A phenylalanine in a loop between helices marked the site on this target, a DUF4325 domain-containing protein from Campylobacterales. The same loop carried a glutamate and ended in a glycine and a serine, and the helix beyond it mixed charged and nonpolar side chains. The binder was an antibody Fv. All structures and outcomes here were computed, so each verdict came from a predicted interface and none from an assay.

Target sequence: MSVVRIKDFLESDFAGSRKVGEIVREDIQNKLSKRNNGVTLDFVGVNMITQSFGDEIIGIMTRVHGIAFIKHNIRLVNHNNDIKDILNYVVRYSKKHFNEDVA

Starting design: VH: EVKLEESGGGLVQPGGSMKLSCAASGFTGKRPLTDWVRQSPEKGLEWVAEIIKKPDSIATNYAESVKGRFTISRDDSRSVVYLQMNNLKPEDTGIYYCTGAERVYWGQGTTLTVSS VL: DIVLTQSPASLAVSLGQRATISCRASESLSKRVGEDLNWFQQKAGQPPKFLIYAVSKLMSGVPARFSGSGSGTDFSLIIHPVEEDDTAVYFCQQAQSDVPTFGGGTKLEIK

Predicted starting complex, target first:
């Protein structure tokens, strides 16, 4: 099981930008492509994320691959309730918009 | 506790070169993203360049106004990020800030003056 | 690049009153999930300080008298009540696109 430590991409307890979120998503996708048994996203040391960060790390893949892919391949650990609420919103939005980011 | 300190600014003639340094201290681990923002009275605040340490690679991006002239690099053994600036123009004059965590942390700035 | 236009360029406000600073984006920041419109404060002789992220969320340690609002292309920073310590230049900044950009700044003075 590969682990992506969100804090490794940050210098603070705040994950505030789409750009850093895109970089995290690229790392997630690279780890999935190496035939790993899914990826764990570890939020230790992260106090808050933005909706745009959440969209990059989970929302886009939900819209491209669907919720079943996410449930099978992605685990979340050590996230607080604020992060959970944002990620839940992003996933709900993305389920409604499945396949809209497929070019 | 996190500190960023810029150095290397000064007076340079148009067409000249200058290298800025950004020394970091107080970090407990990795420094995955550093960017430079400059400030002048005429143009205000302008994002200039970024360097991103990914697990398996390094990425860099530049503002269009400096692309091809500026090069950002890093030396992790010294905890320093550099900005090499070539073919300098009067428009590059300003205070150059090193920032971390996407503008959460700022250094004090170092002043570059490009004037004949 | 997304151009951010701030108004007014300068503002004088009495102690305890409300200051309102506007930021308009050249294109909508609502096209994708999340609006990355931020606000910074810069006091004389200091680097900018990050105040507000995602339109309305306060950075840690920022007093509740600061607030942000807006969506799409029109955003506001509100300071109420204004205190002496608020004398500064305020900048909006977007991180929606790959190239972050800043507004031109608004100078706030306490009269």
């Amino acid at each position: 099981m590969s682990v992506v430590r969100i804090k490794d991409f940050l210098e603070s307890d705040f994950a505030g930008s789409r750009k850093v979120g895109e970089i995290v998503r690229e790392d997630i996708q690279n780890k999935l492509s190496k035939r790993n048994n899914g990826v764990t996203l570890d939020f230790v040391g992260v106090n808050m994320i933005t909706q745009s960060f959440g969209d990059e790390i989970i929302g886009i893949m939900t819209r491209v691959h669907g919720i079943a892919f996410i449930k099978h391949n992605i685990r979340l650990v050590n996230h607080n309730n604020d992060i959970k609420d944002i990620l839940n919103y992003v996933v709900r939005y993305s389920k409604k918009h499945f396949n809209e980011d497929v070019a | 506790e996190v500190k960023l300190e810029e150095s290397g600014g000064g007076l340079v003639q148009p067409g000249g070169s200058m290298k800025l340094s950004c020394a970091a201290s107080g970090f407990t681990g990795k420094r995955p993203l550093t960017d430079w923002v400059r400030q002048s009275p005429e143009k205000g605040l302008e994002w200039v360049a970024e360097i991103i340490k990914k697990p398996d690679s390094i990425a860099t991006n530049y503002a269009e106004s400096v692309k091809g002239r500026f090069t950002i690099s890093r030396d992790d053994s010294r905890s320093v990020v550099y900005l090499q600036m070539n073919n300098l123009k009067p428009e590059d004059t300003g205070i150059y800030y090193c920032t971390g965590a996407e503008r959460v942390y700022w250094g004090q700035g170092t002043t570059l003056t490009v004037s004949s | 690049d997304i151009v951010l236009t701030q108004s007014p360029a300068s503002l004088a406000v009495s102690l305890g009153q409300r200051a309102t600073i506007s930021c308009r984006a050249s294109e909508s920041l609502s096209k994708r999930v999340g609006e990355d419109l931020n606000w910074f404060q810069q006091k004389a002789g200091q680097p900018p300080k990050f105040l507000i992220y995602a339109v309305s969320k306060l950075m840690s340690g920022v007093p509740a008298r600061f607030s942000g609002s807006g969506s799409g292309t029109d955003f506001s920073l509100i300071i109420h009540p204004v205190e002496e310590d608020d004398t500064a230049v305020y900048f909006c900044q977007q991180a929606q696109s790959d190239v972050p950009t800043f507004g031109g700044g608004t100078k706030l003075e306490i009269k």

Numbering is sequential along each chain. Binder residues are marked heavy or light, and all others belong to the target.

## Heavy Pro55Ala and light Tyr53Asn

Heavy Pro55, in CDR-H2, rested against the target's Phe9 and Asp27, while light Tyr53, in the framework, covered Phe14, Met48 and Thr50. With heavy Pro55Ala and light Tyr53Asn made, binding was predicted to be comparable to the start, which remained the best design so far. The alanine found no lasting partner, whereas the asparagine kept Phe14 and hydrogen-bonded to the Gly16 backbone. The binder also shifted on the target, so new contacts may have offset those lost.

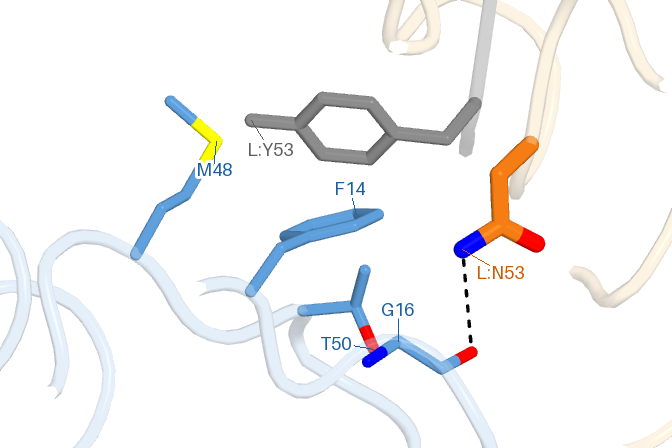
Light Tyr53Asn, with the old side chain in gray, the new one in orange, and target Phe14, Gly16, Met48 and Thr50 in blue. Throughout, dashed lines are the polar contacts of just the one model drawn; some don't hold up in repeat predictions, and the text doesn't count them.

## Heavy Phe27Tyr and light Tyr53Lys

Heavy Phe27, in CDR-H1, lay against Glu11, and light Tyr53 against Phe14, Met48 and Thr50. For predicted binding, heavy Phe27Tyr with light Tyr53Lys was neutral, and neither was kept. The new tyrosine stayed on Glu11, and the lysine lay along Phe14, Gly16 and Thr50. Its hydrocarbon stem probably replaced part of the lost ring's surface.

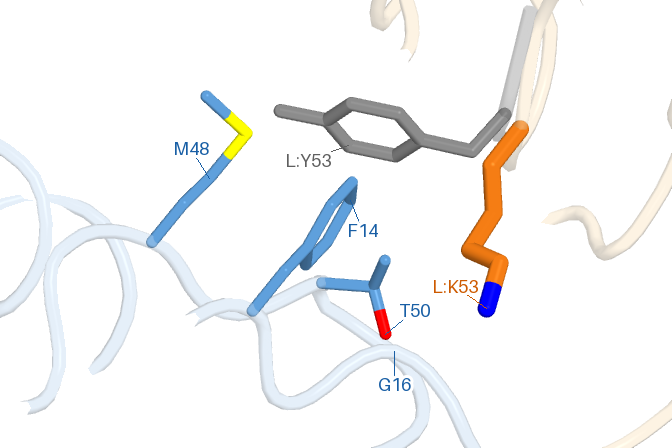
Light Tyr53Lys with target Phe14, Gly16, Met48 and Thr50.

## Heavy Pro32Ala

Heavy Pro32Ala removed a CDR-H1 ring that touched Phe9 and Glu11. The computed verdict was a probable wash, and the proline stayed. The alanine touched only Glu11, but the backbone of heavy Leu33 gained a hydrogen bond to that glutamate, perhaps compensating for the loss of Phe9.

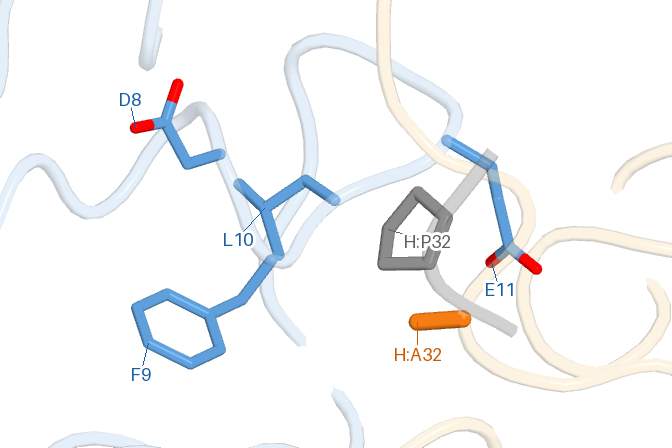
Heavy Pro32Ala beside target Asp8, Phe9, Leu10 and Glu11.

## Heavy Leu33Thr and heavy Val104Thr

Heavy Leu33, in CDR-H1, only grazed Glu11 and Val20, and heavy Val104, in CDR-H3, brushed Ser12 and Phe14. With threonine at both positions, modelled binding paralleled the best design so far, which stood unchanged. Heavy Thr33 bonded to Glu11 through its backbone, and heavy Thr104 hardly reached Phe14. Such marginal side chains probably had little packing to lose.

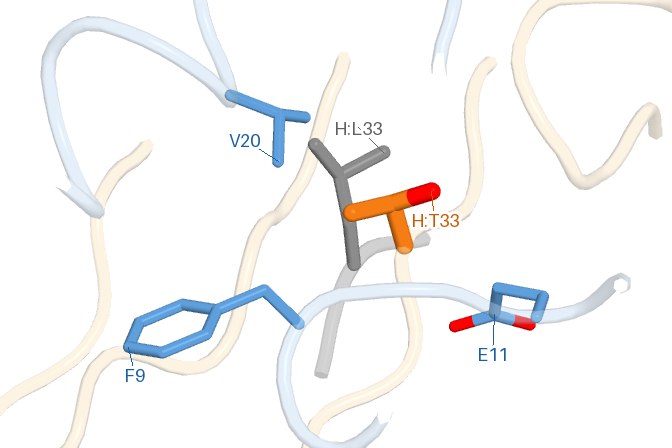
Heavy Leu33Thr with target Phe9, Glu11 and Val20.

## Heavy Lys54Val and light Asp98Ser

Heavy Lys54, in CDR-H2, lay on Ile23 and formed a salt bridge with Glu26. Light Asp98, in CDR-L3, bonded to Lys19 through its backbone and sat near the like-charged Glu22. With heavy Lys54Val and light Asp98Ser made, binding was expected to be poorer, and both were dropped. The valine touched Phe9 and Ile23, and the serine kept the backbone bond. Losing the salt bridge may have outweighed any relief of repulsion, although neither substitution was tested alone.

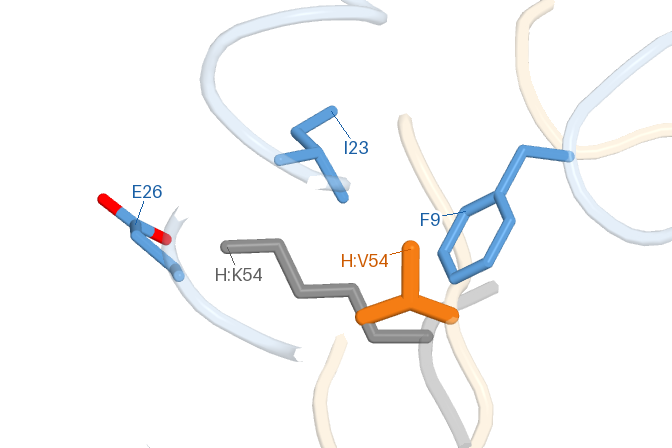
Heavy Lys54Val with target Phe9, Ile23 and Glu26.

## Heavy Glu102Gln

Heavy Glu102, in CDR-H3, sat against Ser17 and hydrogen-bonded to it. For computed binding, heavy Glu102Gln was neutral, so the glutamate remained. Glutamine preserved both interactions and also touched Lys19. An amide of similar shape sufficed, suggesting that the negative charge was dispensable.

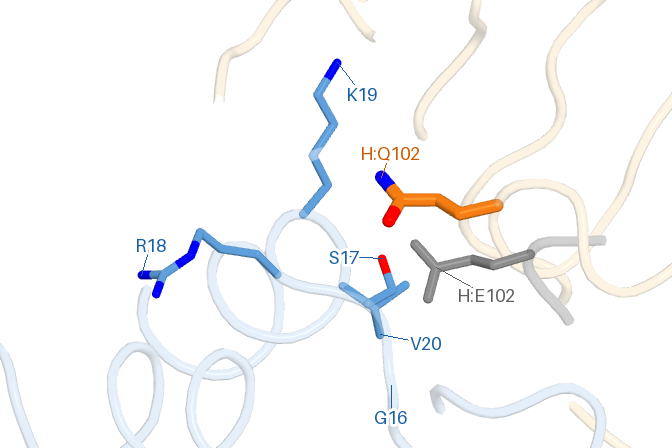
Heavy Glu102Gln beside the target stretch from Gly16 to Val20.

## Light Arg32Trp

Light Arg32Trp replaced a CDR-L1 arginine that formed a salt bridge with Glu56 while pressing against the similarly positive Arg18. The prediction was a probable wash, and the substitution was set aside. Tryptophan instead met Arg63, Tyr93, His97 and Asp101, and light Val33 picked up Tyr89. New packing and reduced repulsion may have balanced the missing salt bridge.

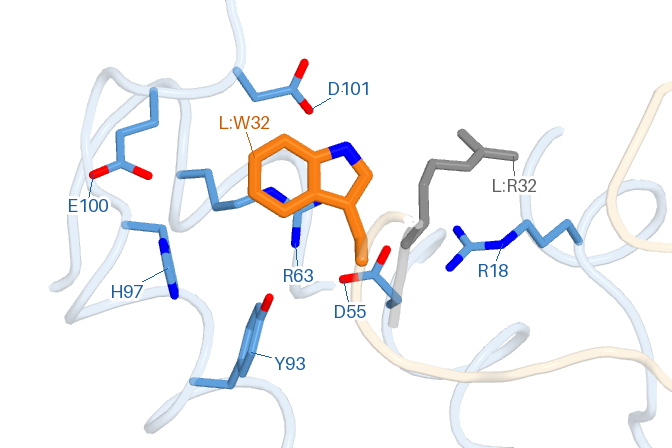
Light Arg32Trp with target Arg18, Arg63, Tyr93, His97 and Asp101.

## Heavy Ile52Val and light Arg32Ile

Heavy Ile52Val shortened a CDR-H2 side chain resting on Ile23, and light Arg32Ile removed the arginine next to Arg18 and Glu56. This variant's predicted binding matched the best design so far without displacing it. The valine still reached Ile23 and the isoleucine Arg18, while light Asp98 traded its backbone bond to Lys19 for a salt bridge. Again, the arginine's attraction and repulsion seemed roughly to cancel.

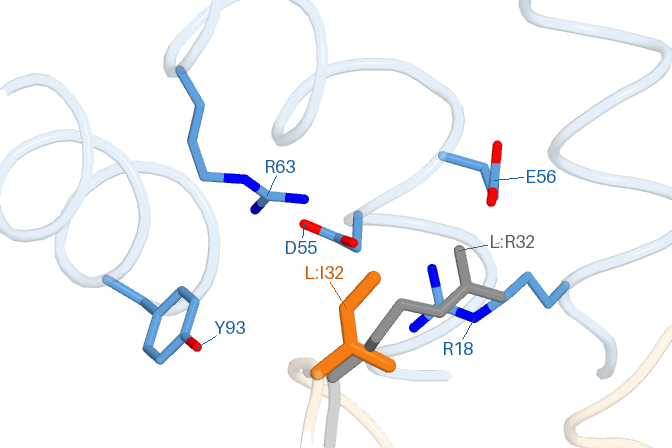
Light Arg32Ile with target Arg18, Asp55, Glu56, Arg63 and Tyr93.

## Heavy Glu102Leu

Heavy Glu102Leu put a hydrocarbon in place of the side chain that hydrogen-bonded to Ser17. With this substitution, binding was predicted to be far poorer, and it was discarded. Leucine lay against Gly16 and Ser17 without the bond, and heavy Tyr105 lost contact with Glu11. Since glutamine had been tolerated, the likely cost was covering a polar stretch of loop without offering it a hydrogen-bonding partner.

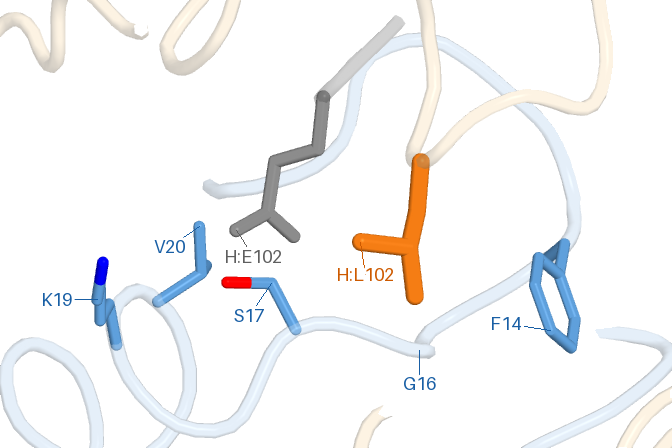
Heavy Glu102Leu with target Phe14, Gly16, Ser17, Lys19 and Val20.

## Heavy Pro55Leu and light Val33Ile

Heavy Pro55 touched Phe9 and Asp27. Light Val33, in CDR-L1, sat among Gln51, Asp55 and Tyr93, its backbone bonded to Arg18. For predicted binding, heavy Pro55Leu with light Val33Ile was beneficial, and this variant became the best design so far.

The isoleucine kept the valine's contacts and added Tyr89 and Val90, while the leucine moved to Asn30. Backbone bonding to Glu11 passed from heavy Ala101 to heavy Thr28 and heavy Gly29. Isoleucine's extra carbon plausibly filled a nonpolar patch more completely, but the gain could be assigned only to the pair.

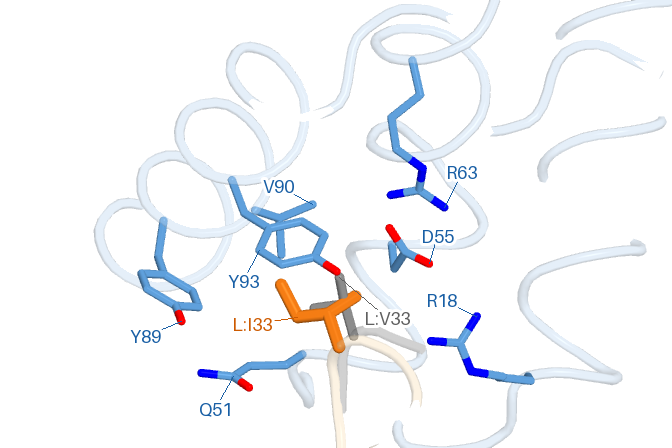
Light Val33Ile with target Arg18, Gln51, Asp55, Tyr89, Val90 and Tyr93.

## Heavy Phe27Leu and heavy Ile52Tyr

Heavy Phe27Leu replaced the ring on Glu11, and heavy Ile52Tyr enlarged the side chain on Ile23. The modelled result was a probable wash, and neither was carried forward. Leucine maintained the Glu11 contact, so aromaticity appeared unnecessary there. Tyrosine spanned Lys19 and Ile23, but light Asp98 lost its backbone bond to Lys19, possibly cancelling any benefit.

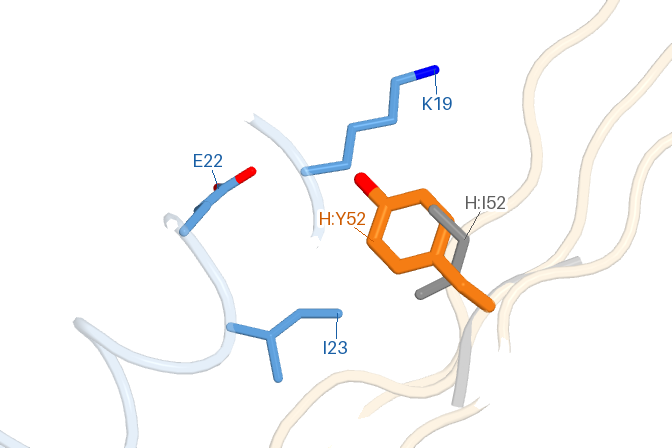
Heavy Ile52Tyr with target Lys19, Glu22 and Ile23.

## Heavy Gly29Ser and light Val99Pro

Heavy Gly29, in CDR-H1, bonded to Glu11 through its backbone, while light Val99, in CDR-L3, had no consistent target contact. The variant with heavy Gly29Ser and light Val99Pro paralleled the best design so far in computed binding and was not adopted. Serine kept that bond, touched Phe9 and Glu11, and bonded to the Phe9 backbone. The proline stayed unengaged. Gains around CDR-H1 may have been offset by contacts lost elsewhere with Ser12, Phe14 and Lys19.

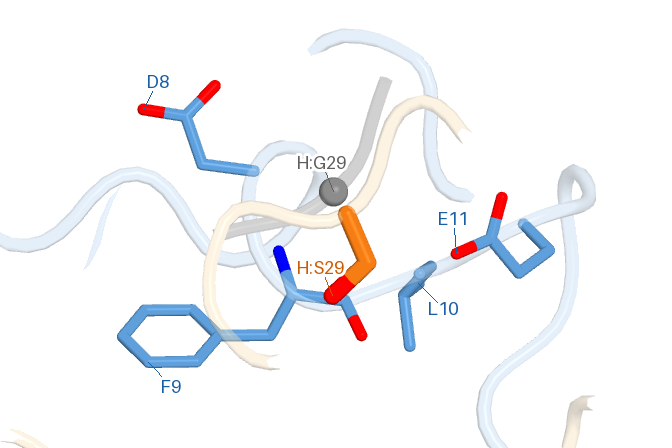
Heavy Gly29Ser beside target Asp8, Phe9, Leu10 and Glu11.

## Heavy Leu55Asp and light Asp98Tyr

Heavy Leu55 rested on Asn30, and the backbone of light Asp98 bonded to Lys19. With heavy Leu55Asp and light Asp98Tyr made, binding was expected to be poorer, and both were rejected. The tyrosine retained the backbone bond, lay on Arg18 and Lys19, and hydrogen-bonded to Glu56. The new aspartate, however, sat close to the target's Asp27. Repulsion between those carboxylates was a plausible cause, though a cost from the bulky tyrosine could not be excluded.

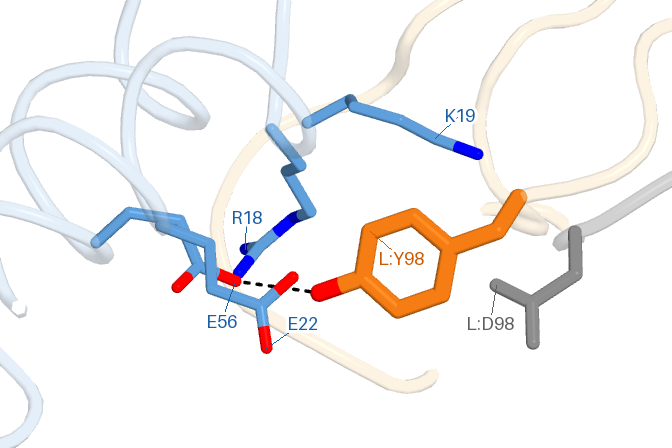
Light Asp98Tyr with target Arg18, Lys19, Glu22 and Glu56.

## Heavy Gly29Thr

Heavy Gly29Thr added a branched side chain where only the backbone had bonded to Glu11. For modelled binding it was neutral, and the glycine stayed. Threonine gave up that bond, leaned on Glu11 and hydrogen-bonded to the Asp8 backbone. As with serine, this part of CDR-H1 seemed able to rearrange its bonds with little net effect.

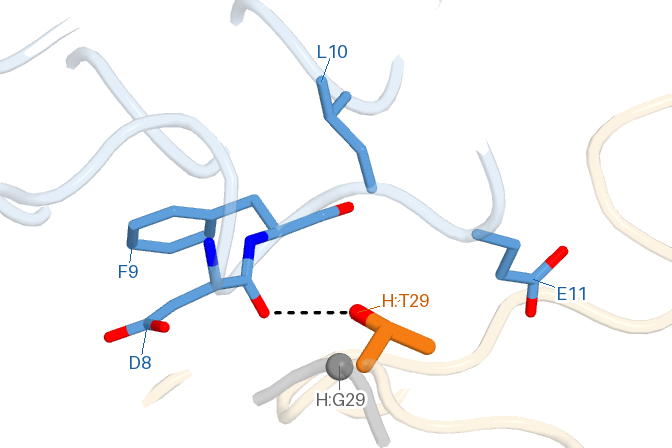
Heavy Gly29Thr beside target Asp8, Phe9, Leu10 and Glu11.

## Light Gly34Glu

Light Gly34Glu placed a long, charged side chain at a CDR-L1 position that had only skimmed Gln51 and Ser52. The prediction was a probable impairment, and a large one, so the glycine was retained. Glutamate pressed on both residues and hydrogen-bonded to the side chain and backbone of Ser52, while heavy-chain contacts around Phe9 and Glu11 rearranged. The new contacts did not explain the loss. Glycine may have allowed a close approach or a backbone shape that glutamate could not.

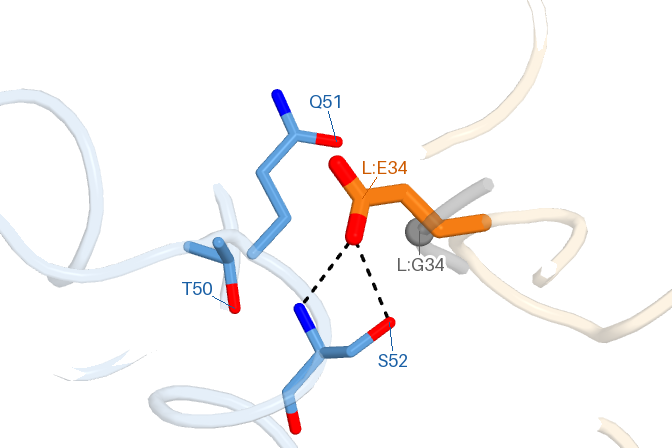
Light Gly34Glu with target Thr50, Gln51 and Ser52.

## Heavy Lys54Trp and light Lys57Met

Heavy Lys54 paired with Glu26, and light Lys57, in CDR-L2, lay at the fringe of Met48, Ile49 and Thr50. In predicted binding, the variant with heavy Lys54Trp and light Lys57Met underperformed the best design so far and was dropped. Tryptophan rested on Ile23, and methionine made no lasting contact. This echoed the valine variant and suggested that packing on Ile23 could not replace a positive charge near Glu26, though a second substitution again clouded the inference.

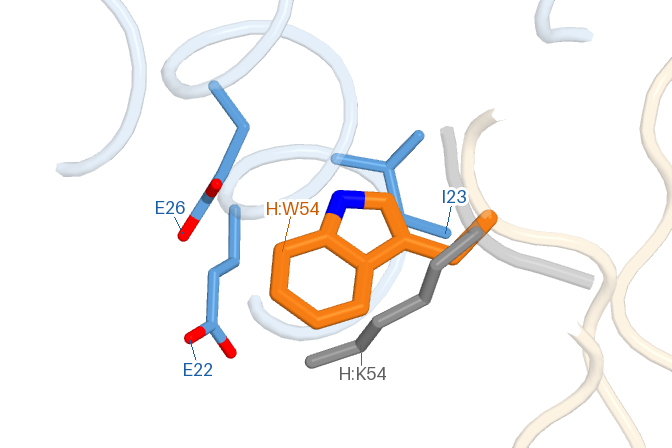
Heavy Lys54Trp with target Glu22, Ile23 and Glu26.

## Heavy Thr28Leu and heavy Ala101Leu

Heavy Thr28, in CDR-H1, bonded to Glu11 through its backbone, and heavy Ala101, in CDR-H3, lightly touched Glu11 and Phe14. With both changed to leucine, binding was predicted to be poorer, and neither was kept. Heavy Leu28 lost the bond, and heavy Leu101 brushed Leu10, Glu11, Ser12, Phe14 and Val20 without settling on any. Heavy Arg31 also left Phe9 and Ile23. Added bulk at either position may have held the binder off the target loop.

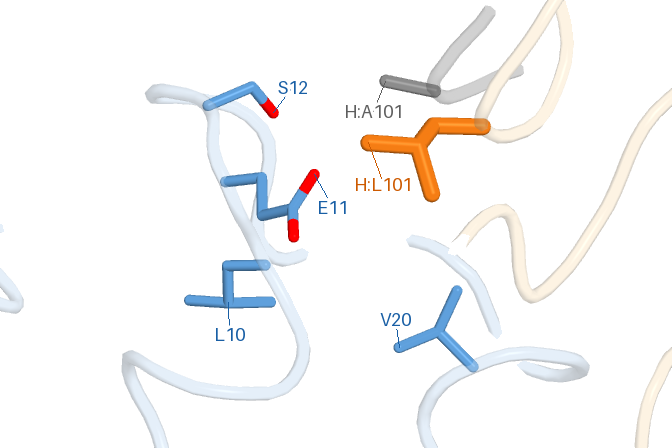
Heavy Ala101Leu with target Leu10, Glu11, Ser12 and Val20.

## Heavy Ala101Gly

Heavy Ala101Gly removed the methyl group from a residue in only glancing contact with Glu11 and Phe14. For computed binding it was beneficial, and this variant became the best design so far. The glycine backbone took over bonding to Glu11 from heavy Thr28 and heavy Gly29. Heavy Ile52 gained Lys19, and heavy Leu55 gained Ile23 and Asp27. Alanine had made the same backbone bond in less favored designs, so the benefit more likely came from extra room or flexibility that let the heavy chain settle.

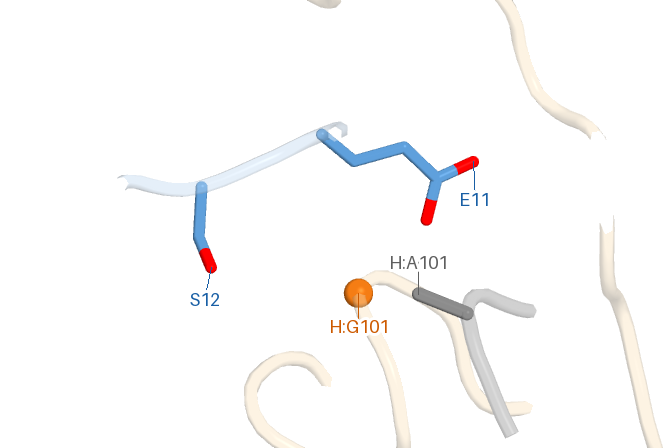
Heavy Ala101Gly with target Glu11 and Ser12.

## What the predictions favored

The overall best design carried heavy Pro55Leu, heavy Ala101Gly and light Val33Ile. Its predicted binding was far better than that of the start, and its interface was modelled with confidence.

Final design: VH: EVKLEESGGGLVQPGGSMKLSCAASGFTGKRPLTDWVRQSPEKGLEWVAEIIKKLDSIATNYAESVKGRFTISRDDSRSVVYLQMNNLKPEDTGIYYCTGGERVYWGQGTTLTVSS VL: DIVLTQSPASLAVSLGQRATISCRASESLSKRIGEDLNWFQQKAGQPPKFLIYAVSKLMSGVPARFSGSGSGTDFSLIIHPVEEDDTAVYFCQQAQSDVPTFGGGTKLEIK

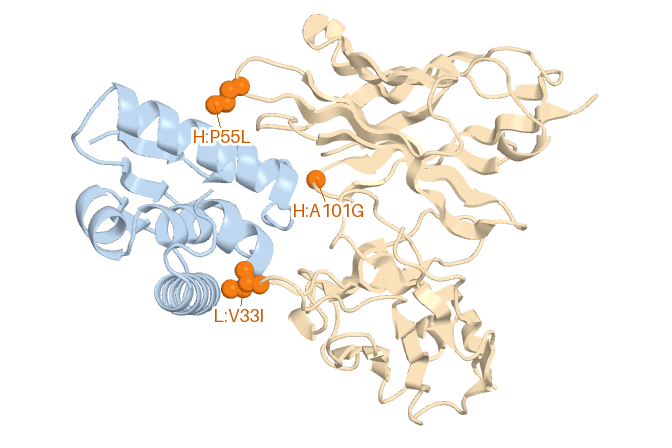
The whole final complex, with the target in pale blue, the binder in pale orange, and side chains that differ from the start as orange spheres.

The predictions favored a close fit along the target loop from Glu11 to Ser17. That meant glycine at heavy 101 and a hydrogen-bonding side chain, glutamate or glutamine, at heavy 102, where the final glutamate engaged the backbone of Gly16 and Ser17. Phe14 was surrounded by heavy Val104, light Phe50, light Tyr53 and light Met59, although light 53 also tolerated nonaromatic residues.

On the helices, the predictions favored isoleucine at light 33, reaching Tyr89, Val90 and Tyr93, together with leucine at heavy 55, against Ile23, Glu26 and Asp27. Heavy Glu50 formed a salt bridge with Lys19 but was never varied. Lysine at heavy 54 and aspartate at light 98 looked safest left alone, although both were changed only in paired substitutions and the lysine's salt bridge was absent from the final model. The substitutions tried at heavy 27, 29, 32, 33, 52 and 104 and at light 32 made little difference.

The predictions weighed most clearly against nonpolar leucine at heavy 102 and against glutamate in place of light Gly34. With less certainty, they disfavored a negative charge beside Asp27 and added bulk at heavy 28 or heavy 101.